Fitting a nanobody to the helical surface of a TetR family protein

A surface that mixes exposed hydrocarbon with charged groups poses an awkward chemical problem: a binder must cover the nonpolar side chains without depriving nearby charges of both water and a partner. Here that surface is a largely helical site on a putative TetR family transcriptional regulator from Microthrixaceae, and the binder is a nanobody. All structures and binding outcomes here are computational predictions, not measured results.

Target sequence: MAESATSKRERKKQATHLAITEAAWELFADHGYDATTVDDIAAAAEVSQRTFFRYFDSKEAVLFGAWRDEFDELARRMRERPVGEPPMAAMHEALISLAGYYKRQRAVRIQRARLVATSPNVGRYQQVTISPAFQAMLTDALAHRLGVDPTDDLRPALYAAVGMAVVRTATDRWLVDPDRLDLAQLVHAGFAALPGPTS

Starting nanobody: QVQLVESGGRLVQTGGSLRLSCAASGDISSIRFLGWFRQAPGKEREFVAAILRKFGPTYYADSVAGRFTISRDNAKNTVALQMNSLKPEDTAIYYCAAYVKIRGELEVGYWGQGTQVTVSS

This is the structural model for those sequences.
Amino acid sequence: MAESATSKRERKKQATHLAITEAAWELFADHGYDATTVDDIAAAAEVSQRTFFRYFDSKEAVLFGAWRDEFDELARRMRERPVGEPPMAAMHEALISLAGYYKRQRAVRIQRARLVATSPNVGRYQQVTISPAFQAMLTDALAHRLGVDPTDDLRPALYAAVGMAVVRTATDRWLVDPDRLDLAQLVHAGFAALPGPTS
Amino acid sequence: QVQLVESGGRLVQTGGSLRLSCAASGDISSIRFLGWFRQAPGKEREFVAAILRKFGPTYYADSVAGRFTISRDNAKNTVALQMNSLKPEDTAIYYCAAYVKIRGELEVGYWGQGTQVTVSS
């Protein structure tokens, strides 16, 4: 198969993304996260600042990677669970799967979590960008499963908030001792600790 | 100067899991990223995932994000691709790749010979 102009363009986009990622992480290691600017990263990657923003919304976005695609996959898994399965059970299983996925990326997840705790800009990005997007994704997926409009029914947002609390609590505990604790087991324990349904 | 040897490809069912491995040898210090590409029948080779060799950051194609995980084992000079929630669309020959700088630009300088992954419906 001969290589197309579209395929060449896609490979160049990936190479540019990788070059920016490498430059950013080298500078984070050499100069510290907070001291590194987008201009520094763009210069080291030999791209314009405009090109940087084509791939990343911010310096913080380099840390979090493809979180939108990860959330989209989680939403797909929730929608594909058996139709009769209770919404909380569907979310529970999807979040267990995500925890297993995060465990396989533990080195990056631990580094990110430390920066969330110690850098105000990273903490703000988590709080303002990542967490609301995650909650919105869960709410939409739950509304779809319930067959309701989330502006008219409190359950999708309420269930999503509970799931967020379980994951947050489990992740915080896991980060205290990530070598001994299993994140998926902590998520499971969190859901098991919730009161039963109040029909 | 760099040799890449893949292993682990086989037939699996939709929804199944599979782990690929790639052993790197030779001038390993020249490698900036290790990664995986795949080539489905009748299609061009496409990027799957990469990991920065010096650090842990990863990058994934949109089609595999959330399902695939790339990781390193420094003791064995290997990289692995854990593939979960497999779909028939993931059927392809998977190639290990080593990114190096060539004239200041990051490019794939070395390829493995490939390992076949087949996902049946």

Residues are numbered sequentially along each chain, not by an antibody scheme. In the starting model, binder residues F33, A50, Y59, Y99 and L106 gather around target L18. Binder R32 forms a salt bridge with target E22, while binder F55 and P57 rest on target W25, farther along the same helix. Each mutant is made from the running best, initially this design, and compared with it.

1. The double mutant L52->Y + L106->R ranks far worse and is set aside. Beforehand, binder L52 in CDR2 lies against target E22, and binder L106 in CDR3 against target L18. The mutant cannot be placed reliably on the target. Either the bulky ring or a charge beside the target's leucine could be responsible, but the pair does not separate them.

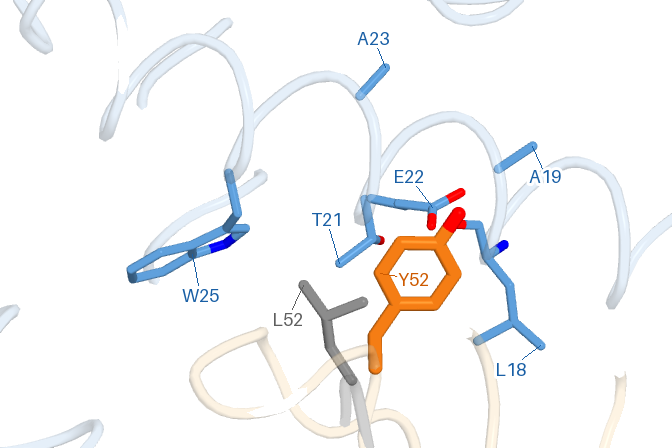
L52->Y laid onto the earlier pose, with the old side chain gray, the new one orange, and target residues including L18, E22 and W25 blue. Only one of the repeated predictions is pictured each time, with dashes for its possible hydrogen bonds; the description keeps to bonds found in a majority of the models.

2. With Y99->R, the nanobody is predicted to bind far worse, so the tyrosine stays. This CDR3 ring leans on target L18, whereas the mutant has no dependable pose. A flexible, charged arginine is probably a poor replacement for an aromatic face against a hydrocarbon side chain.

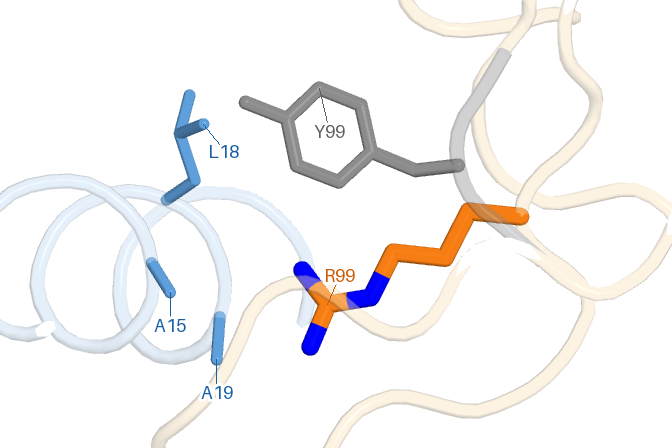
Y99->R beside target A15, L18 and A19.

3. R32->I is disfavored by the calculation and is not kept. The CDR1 arginine both lies along target E22 and pairs with its carboxylate. Isoleucine cannot make that salt bridge, which plausibly explains the decline, although the mutant's placement is too uncertain to reveal its contacts.

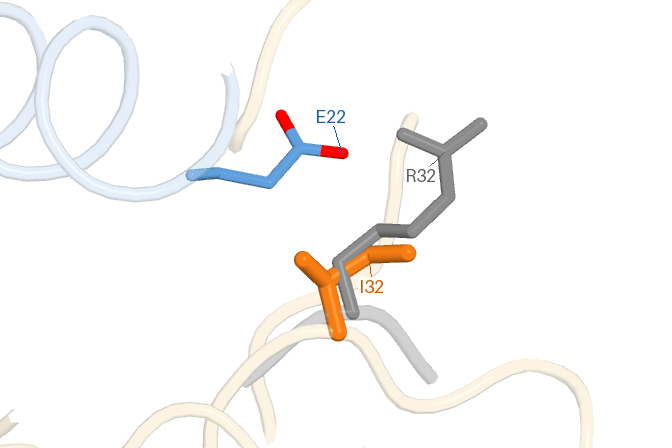
R32->I beside target E22.

4. K101->R ranks better and becomes the running best. The lysine, in CDR3, only grazes target E22, but the arginine forms a salt bridge with it. Since both are positive, the gain probably comes from geometry: the guanidinium group reaches farther and offers a flat array of hydrogen bond donors well matched to a carboxylate.

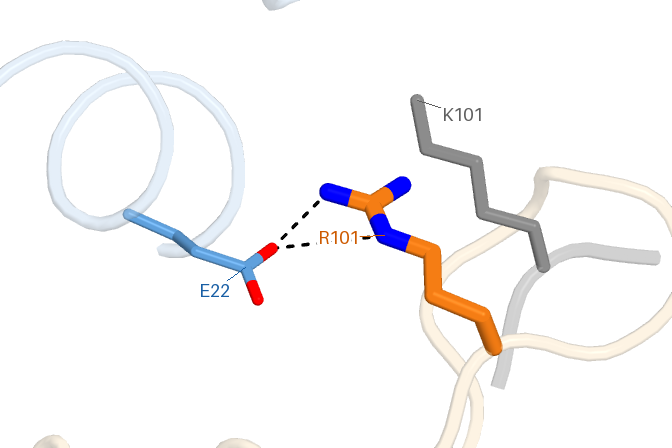
K101->R beside target E22.

5. The L106->I mutant is expected to be a weaker binder, and leucine is retained. Binder L106 sits against target L18, while isoleucine merely brushes target A15, A19 and E22. Moving the branch nearer the backbone seems to spoil the fit. A new hydrogen bond from binder T58 to target Q105 evidently does not compensate.

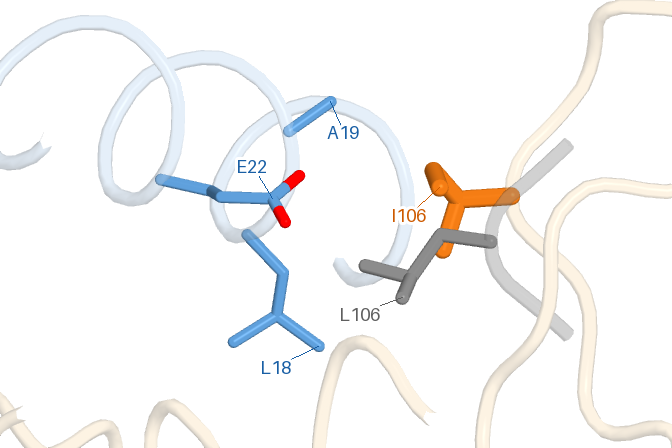
L106->I with target L18, A19 and E22.

6. R101->P is far inferior by the score. It removes the binder's newly acquired salt bridge to target E22, and no trustworthy pose emerges. Proline also restricts the backbone and lacks an amide hydrogen, so it may distort CDR3 as well. Arginine stays.

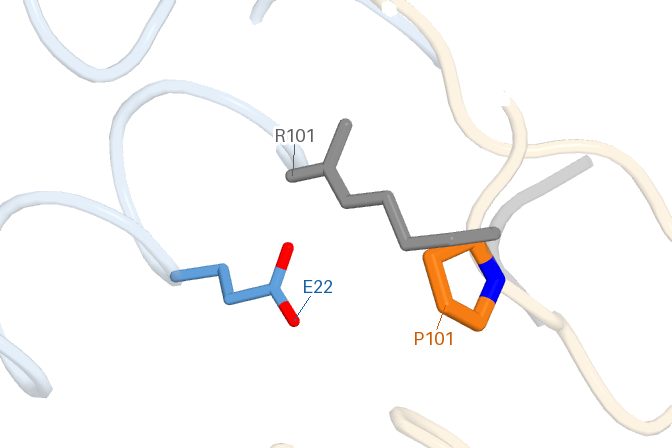
R101->P laid onto the earlier pose, near target E22.

7. The calculation strongly disfavors Y99->D + R101->N, and neither is kept. In the running best, binder Y99 covers target L18 and hydrogen bonds to target Q14, while binder R101 pairs with target E22. The mutant's position is unresolved. It gives up a ring and a positive charge and adds an acid near an acidic helix, any of which could matter.

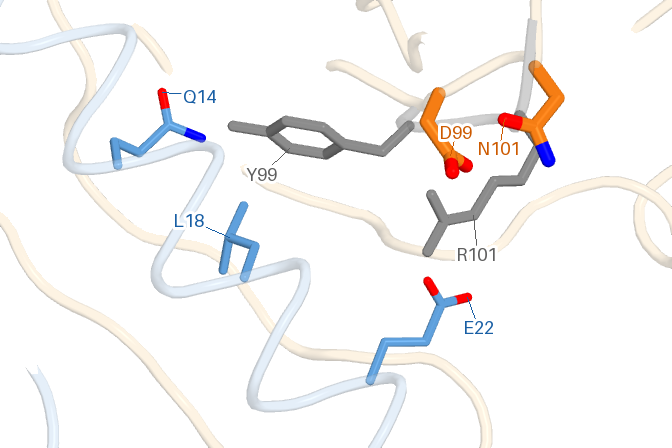
Y99->D + R101->N laid onto the earlier pose, with target Q14, L18 and E22.

8. A50->Y ranks far worse and is dropped. The alanine's methyl group, in CDR2, touches target L18, and with tyrosine there is no convincing model of the complex. Where so small a side chain already reaches the target, there is probably no room for a ring.

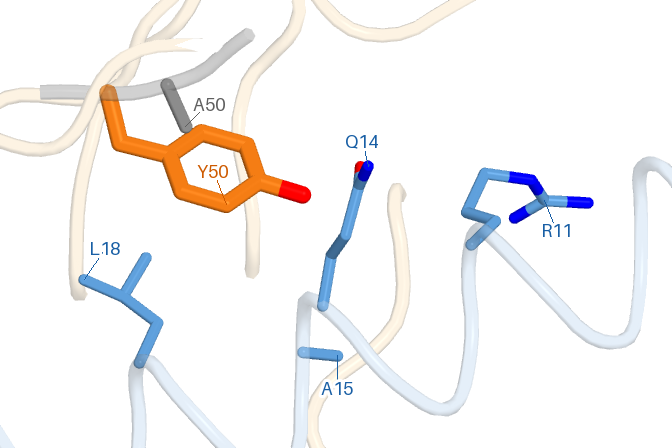
A50->Y with target R11, Q14, A15 and L18.

9. L52->S is predicted to bind far worse, leaving the running best unchanged. Binder L52 now rests against target E22 and W25, but the serine mutant cannot be positioned with confidence. A short, polar side chain presumably fails to cover the tryptophan ring and the glutamate's hydrocarbon stem.

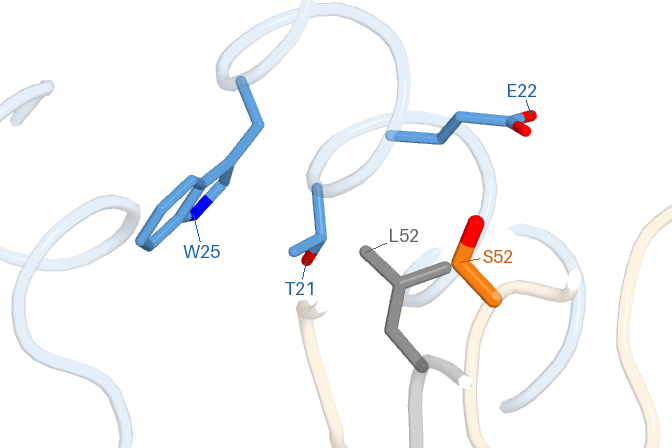
L52->S with target T21, E22 and W25.

10. A50->L + F55->Y is expected to be a much weaker binder and is discarded. Before substitution, binder A50 meets target L18, and binder F55, also in CDR2, spans target W25, E26 and A29. No reliable contacts can be read afterward. Crowding at position 50 would agree with mutant 8, but the added hydroxyl at 55 may contribute.

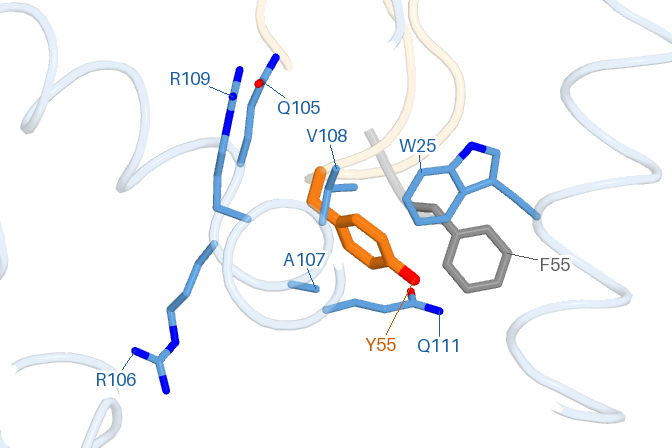
F55->Y laid onto the earlier pose, with target residues including W25, V108 and Q111.

11. By the score, F55->H + Y99->H is far inferior, so both original rings remain. Binder H55 only skims target W25, E26 and A29, where phenylalanine sits snugly, and binder K54 loses its salt bridge to target E26. Binder H99 preserves the tyrosine's contacts with target Q14 and L18. The visible losses thus lie around position 55, though either smaller, more polar ring could be costly.

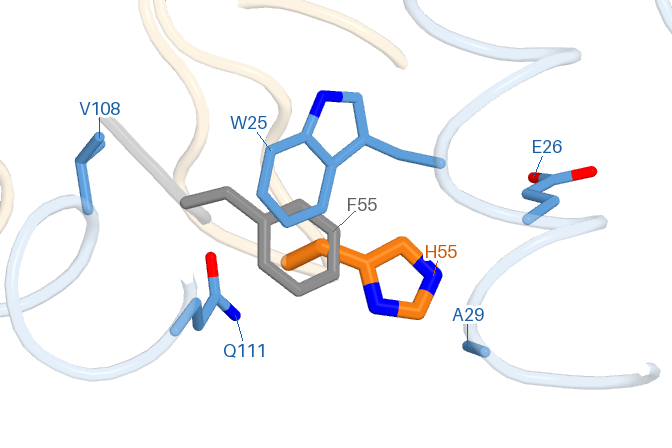
F55->H with target residues including W25, E26 and A29.

12. P57->F ranks about the same and is not adopted. In CDR2, phenylalanine keeps the proline's contacts with target T21 and W25 but loses target V108. The binder's framework gains contacts with target D69, E73 and R77, while packing on target Q14 and Y101 is lost. These shifts may roughly cancel.

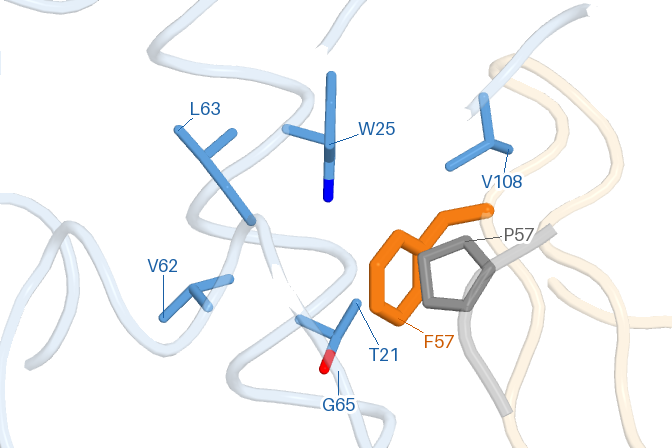
P57->F with target residues including T21, W25 and V108.

13. F55->Y + L106->I is predicted to bind worse and is left behind. Binder Y55 still meets target E26 and A29 but no longer W25, and binder I106 lies on target A19 instead of L18. Binder E105 gains a salt bridge to target K12. Because L106->I is disfavored alone, the tyrosine's own effect remains unclear.

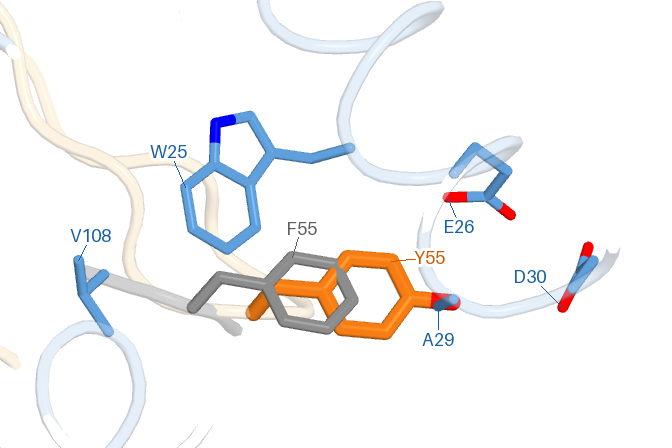
F55->Y with target residues including W25, E26, A29 and D30.

14. P57->I is superior by the score and is carried forward alongside R101. Proline touches target T21, W25 and V108, whereas isoleucine retains only W25, so the local contacts do not explain the gain. Elsewhere, the backbone of binder G66 gains a hydrogen bond to target Y101, binder T69 hydrogen bonds to target R104, and binder R67 meets target E73. The nanobody may settle more favorably as a whole.

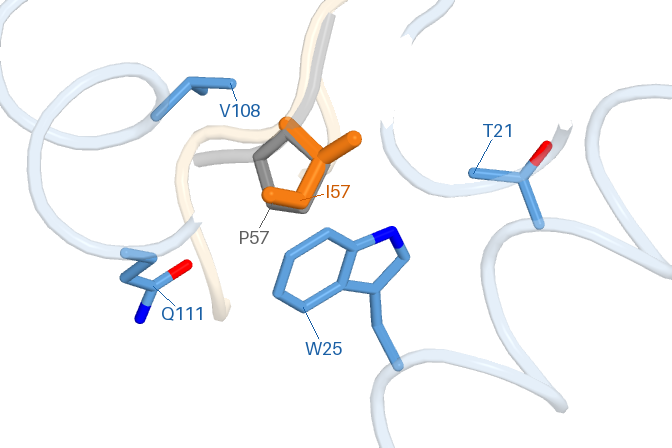
P57->I with target T21, W25, V108 and Q111, the earlier binder laid onto the mutant's pose.

15. F55->R + Y59->V ranks far better and becomes the running best. Binder R55 gives up the phenylalanine's contacts with target W25 and A29, stays against E26, and forms salt bridges with E26 and D30. Binder V59, also in CDR2, keeps the tyrosine's contacts with target H17 and L18 and adds T21. Binder Y99 now reaches target A15 too. Charge pairing and a closer fit around the smaller valine are both plausible causes, but neither substitution is tested alone.

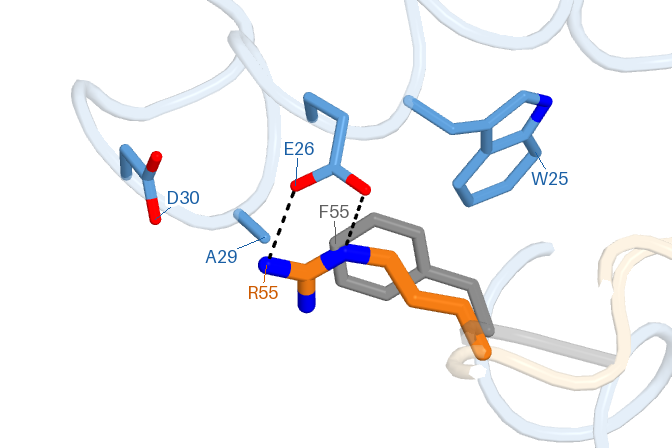
F55->R with target W25, E26, A29 and D30.

The best design overall is mutant 15, which carries F55->R + P57->I + Y59->V + K101->R. It is predicted to bind far better than the starting nanobody, and its interface is modelled with confidence.

Final sequence: QVQLVESGGRLVQTGGSLRLSCAASGDISSIRFLGWFRQAPGKEREFVAAILRKRGITVYADSVAGRFTISRDNAKNTVALQMNSLKPEDTAIYYCAAYVRIRGELEVGYWGQGTQVTVSS

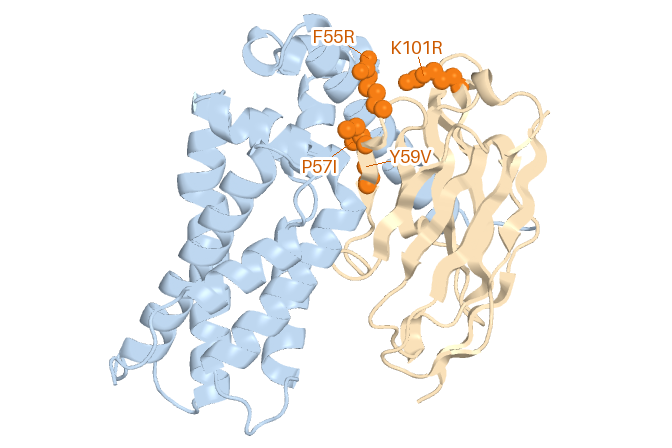
The final complex, with the target pale blue, the binder pale orange, and side chains that differ from the start as orange spheres.

For this target, the predictions favor a binder that surrounds L18 with closely fitted, largely nonpolar side chains and meets the acids of the same helix with arginine. On the binder, that means a small residue at 50, tyrosine at 99 and leucine rather than isoleucine at 106, with F33 and V59 completing the cluster. Binder L52 supplies hydrocarbon against target E22, and I57 against target W25. Arginines at binder positions 32 and 101 pair with target E22, and arginine at 55, favored in combination with V59, pairs with target E26 and D30. Framework contacts extend the interface, but their importance is untested.

The calculations argue against bulk at binder position 50, a short polar residue at 52, charge at 99, and loss of the arginine at 32 or 101. Tyrosine at 52, tyrosine or histidine at 55, histidine at 99 and arginine at 106 appear only in disfavored pairs, so the case against each is less certain.